Biochemist: The target is small ribosomal subunit protein bS16 from Chitinophagaceae.

Target sequence: MPVKIRLQRHGSKKRPFYFIVVADARSPRDGKFIQKLGTYNPLTVPASVQLDRQKALDWLHKGAQPTDTVRRILSFKGVLYLKHLLRGVKLGLFDDAAAMEKFQVWHSEHEAQLKKRQEANARDRRPRRPMAPTGPKRSES

Starting nanobody, numbered sequentially rather than by an antibody scheme: QVQLVESGGGLVQPGRSLRLSCAASGYTSSYYLRAWYRQAPGKQRELVASISSDGKTTYADSVKGRFTISRDNGKNTVYLQMNSLKPEDTAVYYCNVLLGIYWGQGTQVTVSS

Computed backbone of the complex, before any changes:
Amino acid sequence: MPVKIRLQRHGSKKRPFYFIVVADARSPRDGKFIQKLGTYNPLTVPASVQLDRQKALDWLHKGAQPTDTVRRILSFKGVLYLKHLLRGVKLGLFDDAAAMEKFQVWHSEHEAQLKKRQEANARDRRPRRPMAPTGPKRSES
Amino acid sequence: QVQLVESGGGLVQPGRSLRLSCAASGYTSSYYLRAWYRQAPGKQRELVASISSDGKTTYADSVKGRFTISRDNGKNTVYLQMNSLKPEDTAVYYCNVLLGIYWGQGTQVTVSS
Repeated sequence: MPVKIRLQRHGSKKRPFYFIVVADARSPRDGKFIQKLGTYNPLTVPASVQLDRQKALDWLHKGAQPTDTVRRILSFKGVLYLKHLLRGVKLGLFDDAAAMEKFQVWHSEHEAQLKKRQEANARDRRPRRPMAPTGPKRSES
Repeated sequence: QVQLVESGGGLVQPGRSLRLSCAASGYTSSYYLRAWYRQAPGKQRELVASISSDGKTTYADSVKGRFTISRDNGKNTVYLQMNSLKPEDTAVYYCNVLLGIYWGQGTQVTVSS
């Protein structure tokens, strides 16, 4: 039976919080799971993701199937890029040193952007965004 | 969280051998590329050897034929056998996994008379 990587809802009705879990596809969505890979909090700005990239990659290699939402999380956290780079080395498309440099550049850039967003959020408390016409206005101190 | 601990470094005379170990705790998988890097004083960190999940190995030209990387998946450990050591092999040796997401603290290797 297929193994899924999916979100499991936790927290209260007004404050959803998710575990990112590996579970048998036959298991209830919010029931028993094989392993917790991390957490996803959609209520923070920017949304907070904690993820064990190594465990996630290992399960993908074993054939675990992520849901669409989890796949976007894996992409955002660089797990899919990491998988791509490791495959490239295996196929001889570039050597280990090149793959290391590529990932480290991505990782450093990603962490800097995340820190920048976190600092902006702390200062501005979600300033109004002009591109989302249905989005509520926000005032920040 | 993965922790990597290197051991086996030390001071040795030219021509001697050392075996470095990199033990991983927490979680690691045989599916990931493991590598040894080294950094000599005033130089950039350089790849020494790597071993892929299917056992394919690569070596820097400067160590090819003298160094051997291997793994013991049962002990979650990667080794670097360093034979015929030269003074130019003097460096801090680091292991890593997942293209540098995790690095060890390093172990000093000094080759000197």

Structural biologist: All the structures and outcomes we discuss are computed predictions, not measurements.

Biochemist: In the binder's CDR1, Tyr31 rests against target His61. Is binding preserved, improved or reduced following Y31L?

Structural biologist: Improved, the predictions say, so this becomes the baseline. Leu31 meets the same histidine, and the contacts alone don't explain the gain.

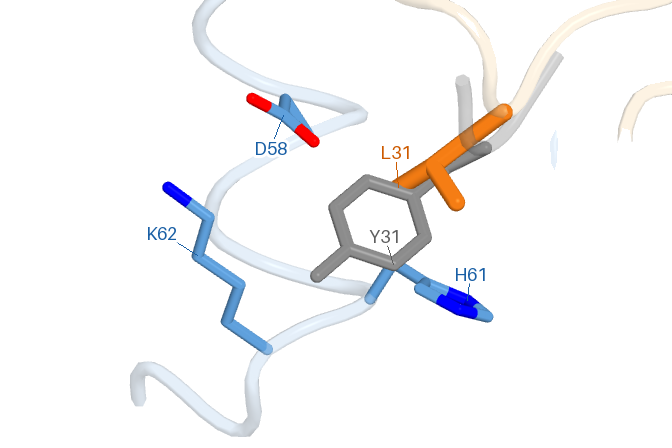
Y31L beside target Asp58, His61 and Lys62, with the old side chain gray, the new one orange and target residues blue. Here and below, any dashes link polar atoms that lie close in one sampled model; the description keeps to bonds found in a majority of the models.

Biochemist: Binder Thr28 leans on target Gln54, and Ser29 grazes Gln54 and Asp58. Binder Tyr32 hydrogen-bonds to both their backbones and contacts Leu57, Asp58 and Leu86. Does the T28V+S29T+Y32S variant hold on more tightly?

Structural biologist: Seemingly yes, as modelled, and all three mutations carry forward. Val28 only brushes Gln54 and Ser32 has no stable partner, but Thr29 sits against Gln54 with a backbone hydrogen bond and also bonds to Asp58. Binder Leu31 now reaches target Leu57. These gains may outweigh the losses, which include binder Ser50 and Thr58 leaving target Asp96, and binder Leu99 leaving Leu86. No mutation can be credited alone.

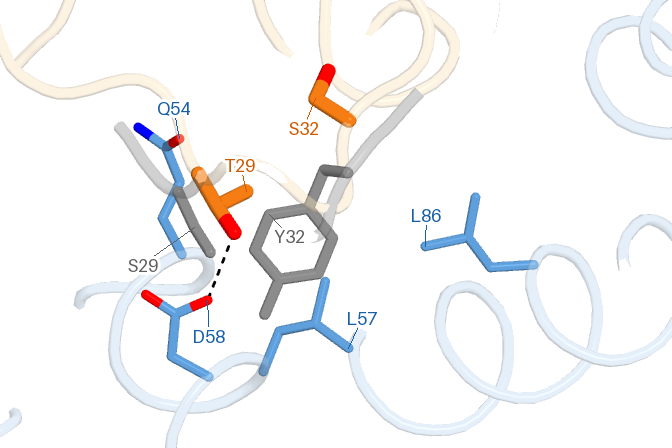
Y32S and S29T with target Gln54, Leu57, Asp58 and Leu86.

Biochemist: Binder Leu31 touches target Leu57 and His61, Ser52 skims target Asp96, and Ile101 lies against target Arg53 and Phe103. Would binding be better or worse after L31Y+S52K+I101D?

Structural biologist: Far worse, apparently, and no reliable binding arrangement is predicted. Undoing the helpful leucine and putting a charge beside Phe103 could both contribute.

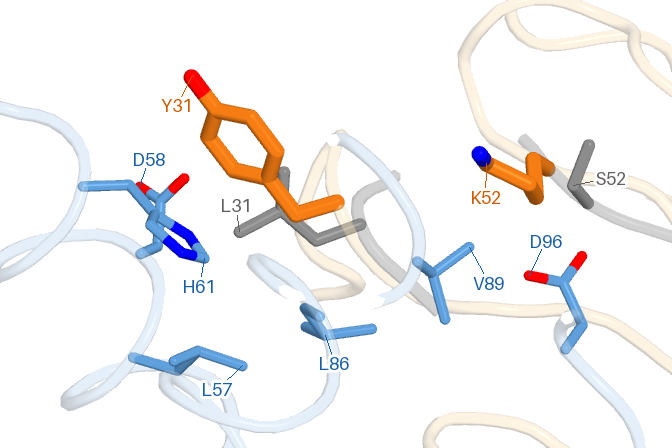
L31Y and S52K with target Leu57, His61 and Asp96.

Biochemist: In CDR3, Leu98 contacts target Gln54. True or false: relative to the baseline, L98Y would favor binding.

Structural biologist: False; it is predicted to disfavor binding strongly. The nanobody can't be placed with confidence, so I can only suggest that this spot suits leucine's shape better than a large, rigid ring.

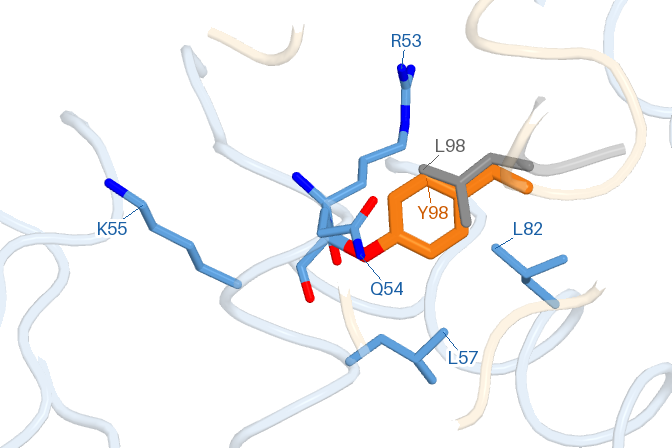
L98Y with target Arg53, Gln54, Leu57 and Leu82.

Biochemist: Binder Tyr27 packs and hydrogen-bonds with target Gln54 and Asp58. Binder Leu99 nestles among target Leu82, Leu85, Met100 and Phe103, with a backbone hydrogen bond to Gln104. Can Y27L+L99Y be regarded as beneficial for engagement?

Structural biologist: No, it is computed to be highly detrimental, leaving no trustworthy complex. Position 27 gives up its ring and hydroxyl, while position 99 brings bulk and a polar group to a greasy patch. Either might be responsible.

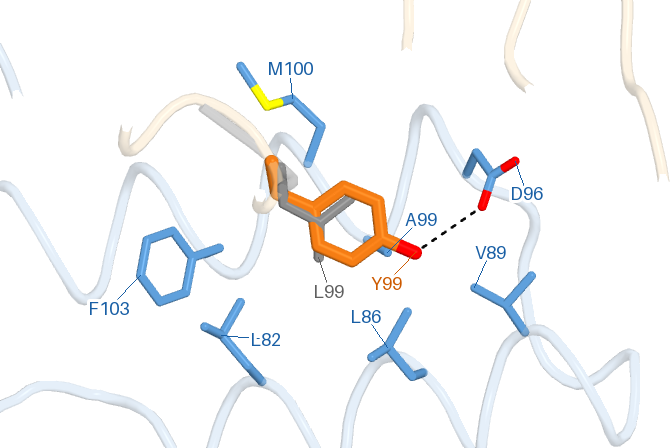
L99Y with target Leu82, Leu86, Met100 and Phe103.

Biochemist: Lys56 in CDR2 hardly reaches target Asp96, and binder Ile101 still lies against target Arg53 and Phe103. How would K56R+I101Y change the interaction?

Structural biologist: It is predicted to strengthen it greatly, and the pair joins the baseline. Arg56 forms a salt bridge with Asp96. Tyr101 keeps both partners, hydrogen-bonds to Arg53 and extends to target His107. Binder Ser50 and Leu99 also regain target Asp96 and Leu86, respectively. Arginine's forked tip suits a carboxylate, and tyrosine offers a broad face with a polar end, so both plausibly help.

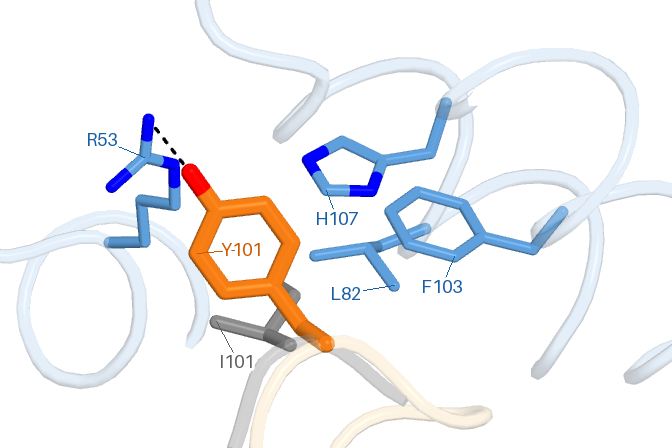
I101Y with target Arg53, Phe103 and His107.

Biochemist: Alongside those Tyr101 contacts, binder Val28 brushes target Gln54, and Thr29 bonds to Gln54 and Asp58. Is binding preserved, improved or reduced following V28I+T29S+Y101L?

Structural biologist: Reduced, by prediction. Ile28 and Ser29 reproduce the earlier contacts. Leu101 still touches target Arg53 and Phe103 but lacks the hydrogen bond and the reach to His107. That seems the likeliest cause, although it isn't isolated.

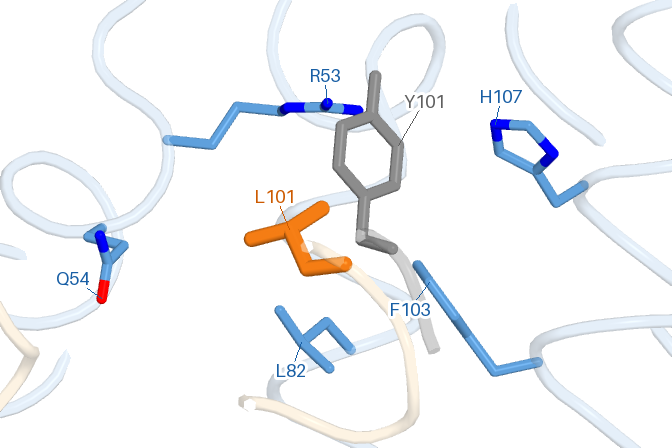
Y101L with target Arg53, Phe103 and His107.

Biochemist: Binder Leu33 sits against target Asp96 and Met100. Does the L33Y variant hold on more tightly?

Structural biologist: Seemingly not; its modelled grip loosens. Tyr33 keeps Asp96 and adds target Leu86 and Val89, but leaves Met100. Binder Leu99 gains a backbone hydrogen bond to target Gln104, yet Asp96 loses its packing with binder Ser50 and its salt bridge with Arg56. The larger ring probably wins its contacts at its neighbors' expense.

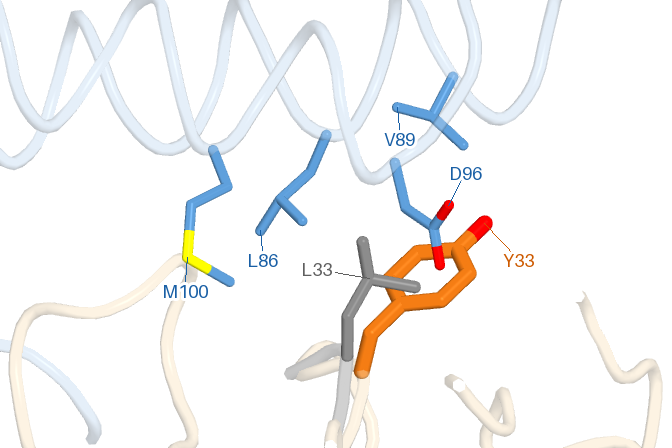
L33Y with target Leu86, Val89, Asp96 and Met100.

Biochemist: Binder Leu98 now touches target Gln54 and Leu82, while Tyr102 just grazes Gln54. Would binding be better or worse after L98W+Y102G?

Structural biologist: Much worse, according to the prediction. Trp98 makes a backbone hydrogen bond to Gln54 and spreads over target Leu82, Leu86, Ala99 and Met100, while Gly102 makes no lasting contact. Binder Tyr27 loses its backbone bond to Gln54, and binder Ser50 and Leu99 lose packing against target Asp96 and Leu85, respectively. Tryptophan may displace its neighbors, or glycine may slacken the loop.

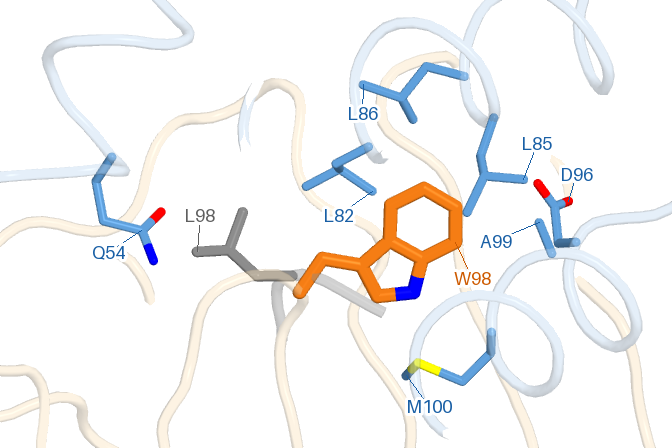
L98W with target Gln54, Leu82, Leu86, Ala99 and Met100.

Biochemist: Binder Leu31 covers target Leu57 and His61, Arg56 pairs with target Asp96, and Tyr101 spans target Arg53, Phe103 and His107. True or false: L31I+R56V+Y101D would favor binding over the baseline.

Structural biologist: False; it is expected to disfavor binding heavily. Ile31 keeps both partners, but Val56 scarcely reaches Asp96, and binder Ser50 stops packing there. Asp101 gains a salt bridge to Arg53 while abandoning Phe103 and His107. The new charge pair apparently can't repay the loss of the old one and of the aromatic packing.

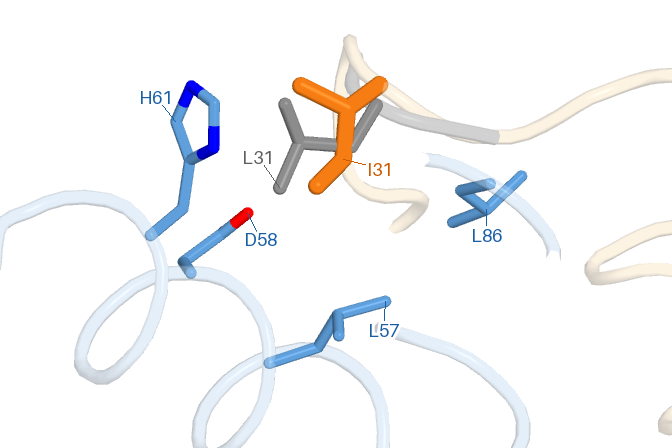
L31I with target Leu57, Asp58 and His61.

Biochemist: Binder Leu33 contacts target Asp96 and Met100, whereas its neighbor Arg34 has no regular partner on the target. Can L33I+R34W be regarded as beneficial?

Structural biologist: No, it is predicted to be roughly inconsequential, so the baseline stands. Ile33 keeps both contacts and adds target Leu86 and Val89, Trp34 stays unengaged, and binder Leu98 slips off target Gln54. The gains and the loss may cancel.

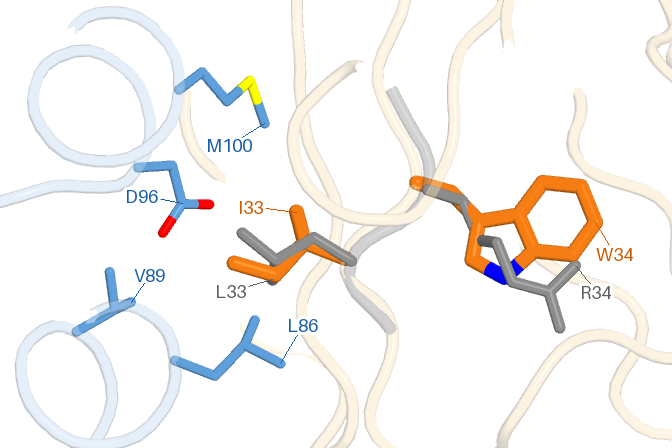
L33I+R34W with target Leu86, Val89, Asp96 and Met100.

Biochemist: Binder Ser50 packs and hydrogen-bonds with target Asp96, and binder Gly100 skims target Gln104. How would S50M+G100N change the interaction?

Structural biologist: It would weaken it sharply, as computed. Met50 touches target Asp96, Ala97 and Met100 without the hydrogen bond, and Asn100 only grazes target Arg53 and Gln54. Binder Leu98 trades Gln54 for target Met100 and Phe103, and Leu99 picks up target Leu57. Binder Tyr27 loses its backbone bond to Gln54, and binder Ala35 leaves Met100. I suspect both the missing hydroxyl and this wider rearrangement.

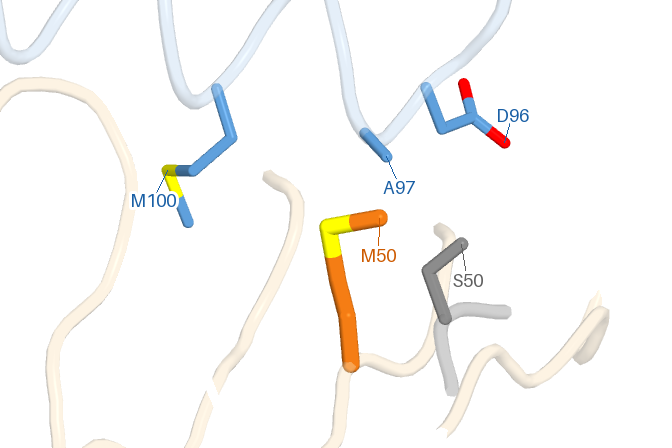
S50M with target Asp96, Ala97 and Met100.

Biochemist: Binder Tyr27 lies along target Gln54, Lys55 and Asp58, Leu31 covers target Leu57 and His61, and Arg56 pairs with target Asp96. Is binding preserved, improved or reduced following Y27H+L31W+R56W?

Structural biologist: Greatly reduced in the prediction, with the placement too uncertain to read contacts. Tryptophan can't form the salt bridge, and crowding at position 31 or a smaller ring at 27 could add to the cost.

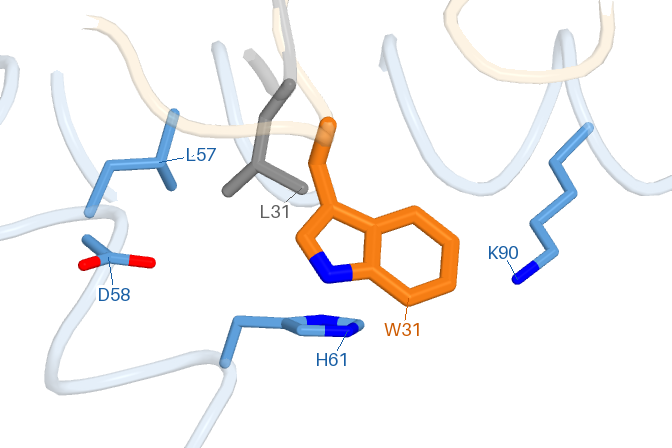
L31W with target Leu57, Asp58, His61 and Lys90.

Biochemist: Binder Leu98 rests on target Gln54 and Leu82. Does the L98I variant hold on more tightly?

Structural biologist: Seemingly not; its predicted grip loosens a great deal. Ile98 keeps both partners, binder Leu99 and Gly100 gain backbone hydrogen bonds to target Gln104, and binder Leu33 loses target Met100. That hardly explains so large a drop. Since the tyrosine and tryptophan variants also fare badly, leucine's exact shape may matter here.

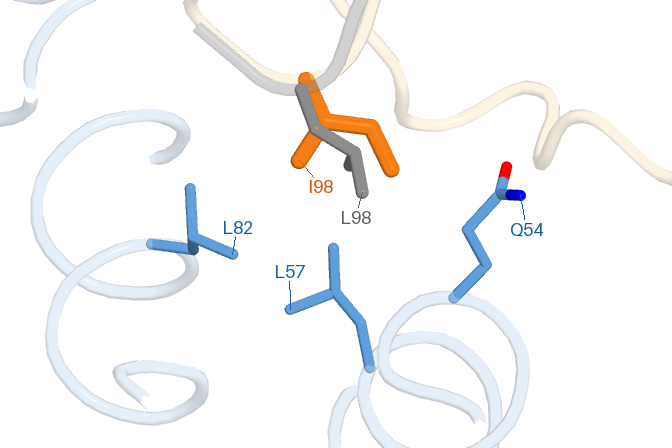
L98I with target Gln54, Leu57 and Leu82.

Biochemist: Binder Val28 brushes target Gln54, Leu31 contacts target Leu57 and His61, and Thr58 hydrogen-bonds to target Asp96. Would binding be better or worse after V28T+L31K+T58K?

Structural biologist: Far worse, apparently, and no convincing complex is predicted. Lysine at 31 would put a charge beside nonpolar Leu57, and at 58 it may be too long to replace threonine's bond, despite its complementary charge.

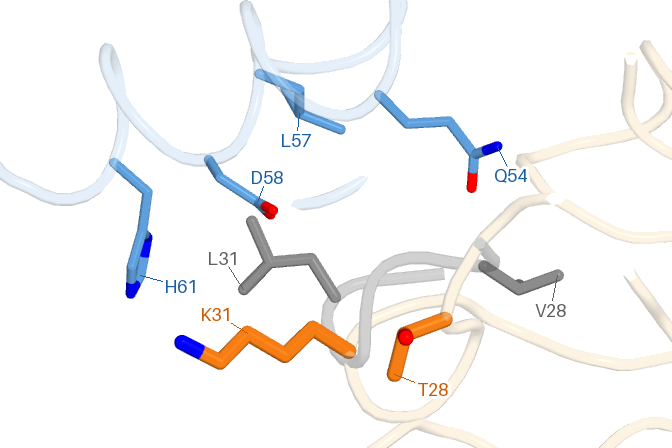
L31K and V28T, overlaid on the baseline's pose, with target Gln54, Leu57, Asp58 and His61.

Biochemist: Binder Thr29 bonds to target Gln54 and Asp58, and Tyr102 grazes Gln54. Binder Leu99 sits among target Leu82, Leu85, Leu86, Met100 and Phe103. True or false: T29S+L99W+Y102S would favor binding over the baseline.

Structural biologist: False; predicted binding falls steeply. Ser29 and Trp99 keep the same partners, Ser102 disengages, and binder Ser32 gains a hydrogen bond to Gln54. However, binder Tyr27 loses its backbone bond there, and Ser50 lets go of target Asp96. Accommodating tryptophan may shift the whole nanobody, though the other mutations could share the blame.

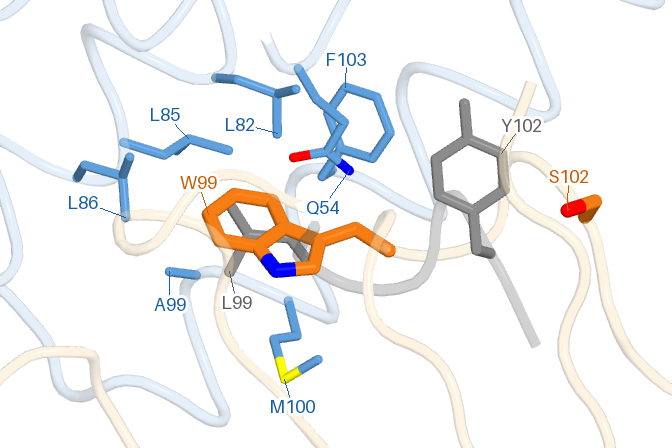
L99W and Y102S with target Gln54, Leu82, Leu85, Leu86, Met100 and Phe103.

Biochemist: Binder Leu99 occupies that same hydrophobic patch, Tyr27 bonds to target Gln54 and Asp58 and touches Lys55, and Tyr102 skims Gln54. Can Y27E+L99I+Y102F be regarded as beneficial?

Structural biologist: No, it is predicted to be severely detrimental, with no dependable binding geometry. Glu27 might repel Asp58, and isoleucine's branching near the backbone might fit the patch poorly, but the effects can't be separated.

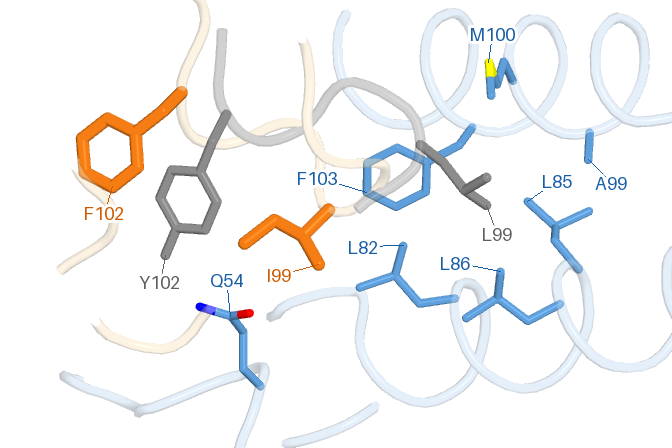
L99I and Y102F, overlaid on the baseline's pose, with target Gln54, Leu82, Leu85, Met100 and Phe103.

Biochemist: Which design comes out best overall?

Structural biologist: The baseline from round six, carrying T28V+S29T+Y31L+Y32S+K56R+I101Y. It is predicted to bind far better than the starting nanobody, with moderate confidence in its modelled interface.

Its sequence: QVQLVESGGGLVQPGRSLRLSCAASGYVTSLSLRAWYRQAPGKQRELVASISSDGRTTYADSVKGRFTISRDNGKNTVYLQMNSLKPEDTAVYYCNVLLGYYWGQGTQVTVSS

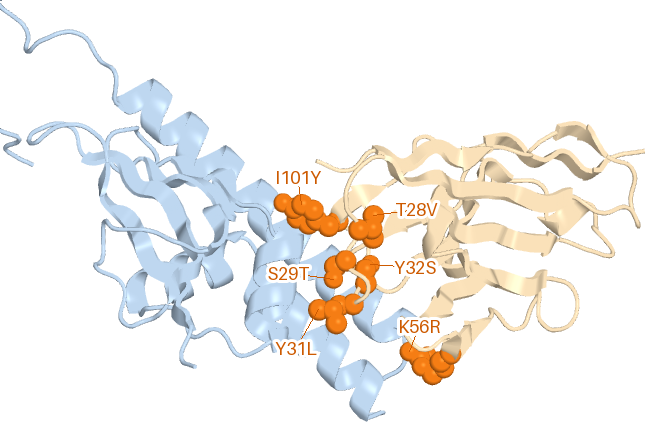
The final complex, with the target pale blue, the binder pale orange and side chains that differ from the start as orange spheres.

Biochemist: So what does this target want from a binder?

Structural biologist: The predictions favor a leucine pair in CDR3, with Leu98 against target Gln54 and Leu82, and Leu99 in the helical patch of target Leu82, Leu85, Leu86, Met100 and Phe103. Nearby they favor an aromatic residue with a polar tip, Tyr101, spanning target Arg53, Phe103 and His107.

In CDR1, they favor hydrogen-bonding Tyr27 and Thr29 facing target Gln54 and Asp58, and aliphatic Leu31 on target Leu57 and His61. Binder Leu33, Ala35 and Tyr37 cover target Met100, with isoleucine seemingly tolerated at 33. Target Asp96 is best served by the binder's Arg56 and the small hydroxyl side chains of Ser50 and Thr58.

They argue against replacing either CDR3 leucine, putting large rings at 31 or 33, adding charge at 27, 31 or 101, or removing Asp96's polar partners, although much of that evidence comes from combined mutations. Extra contacts from a bulkier side chain tend not to improve predicted binding when existing polar bonds are lost with them.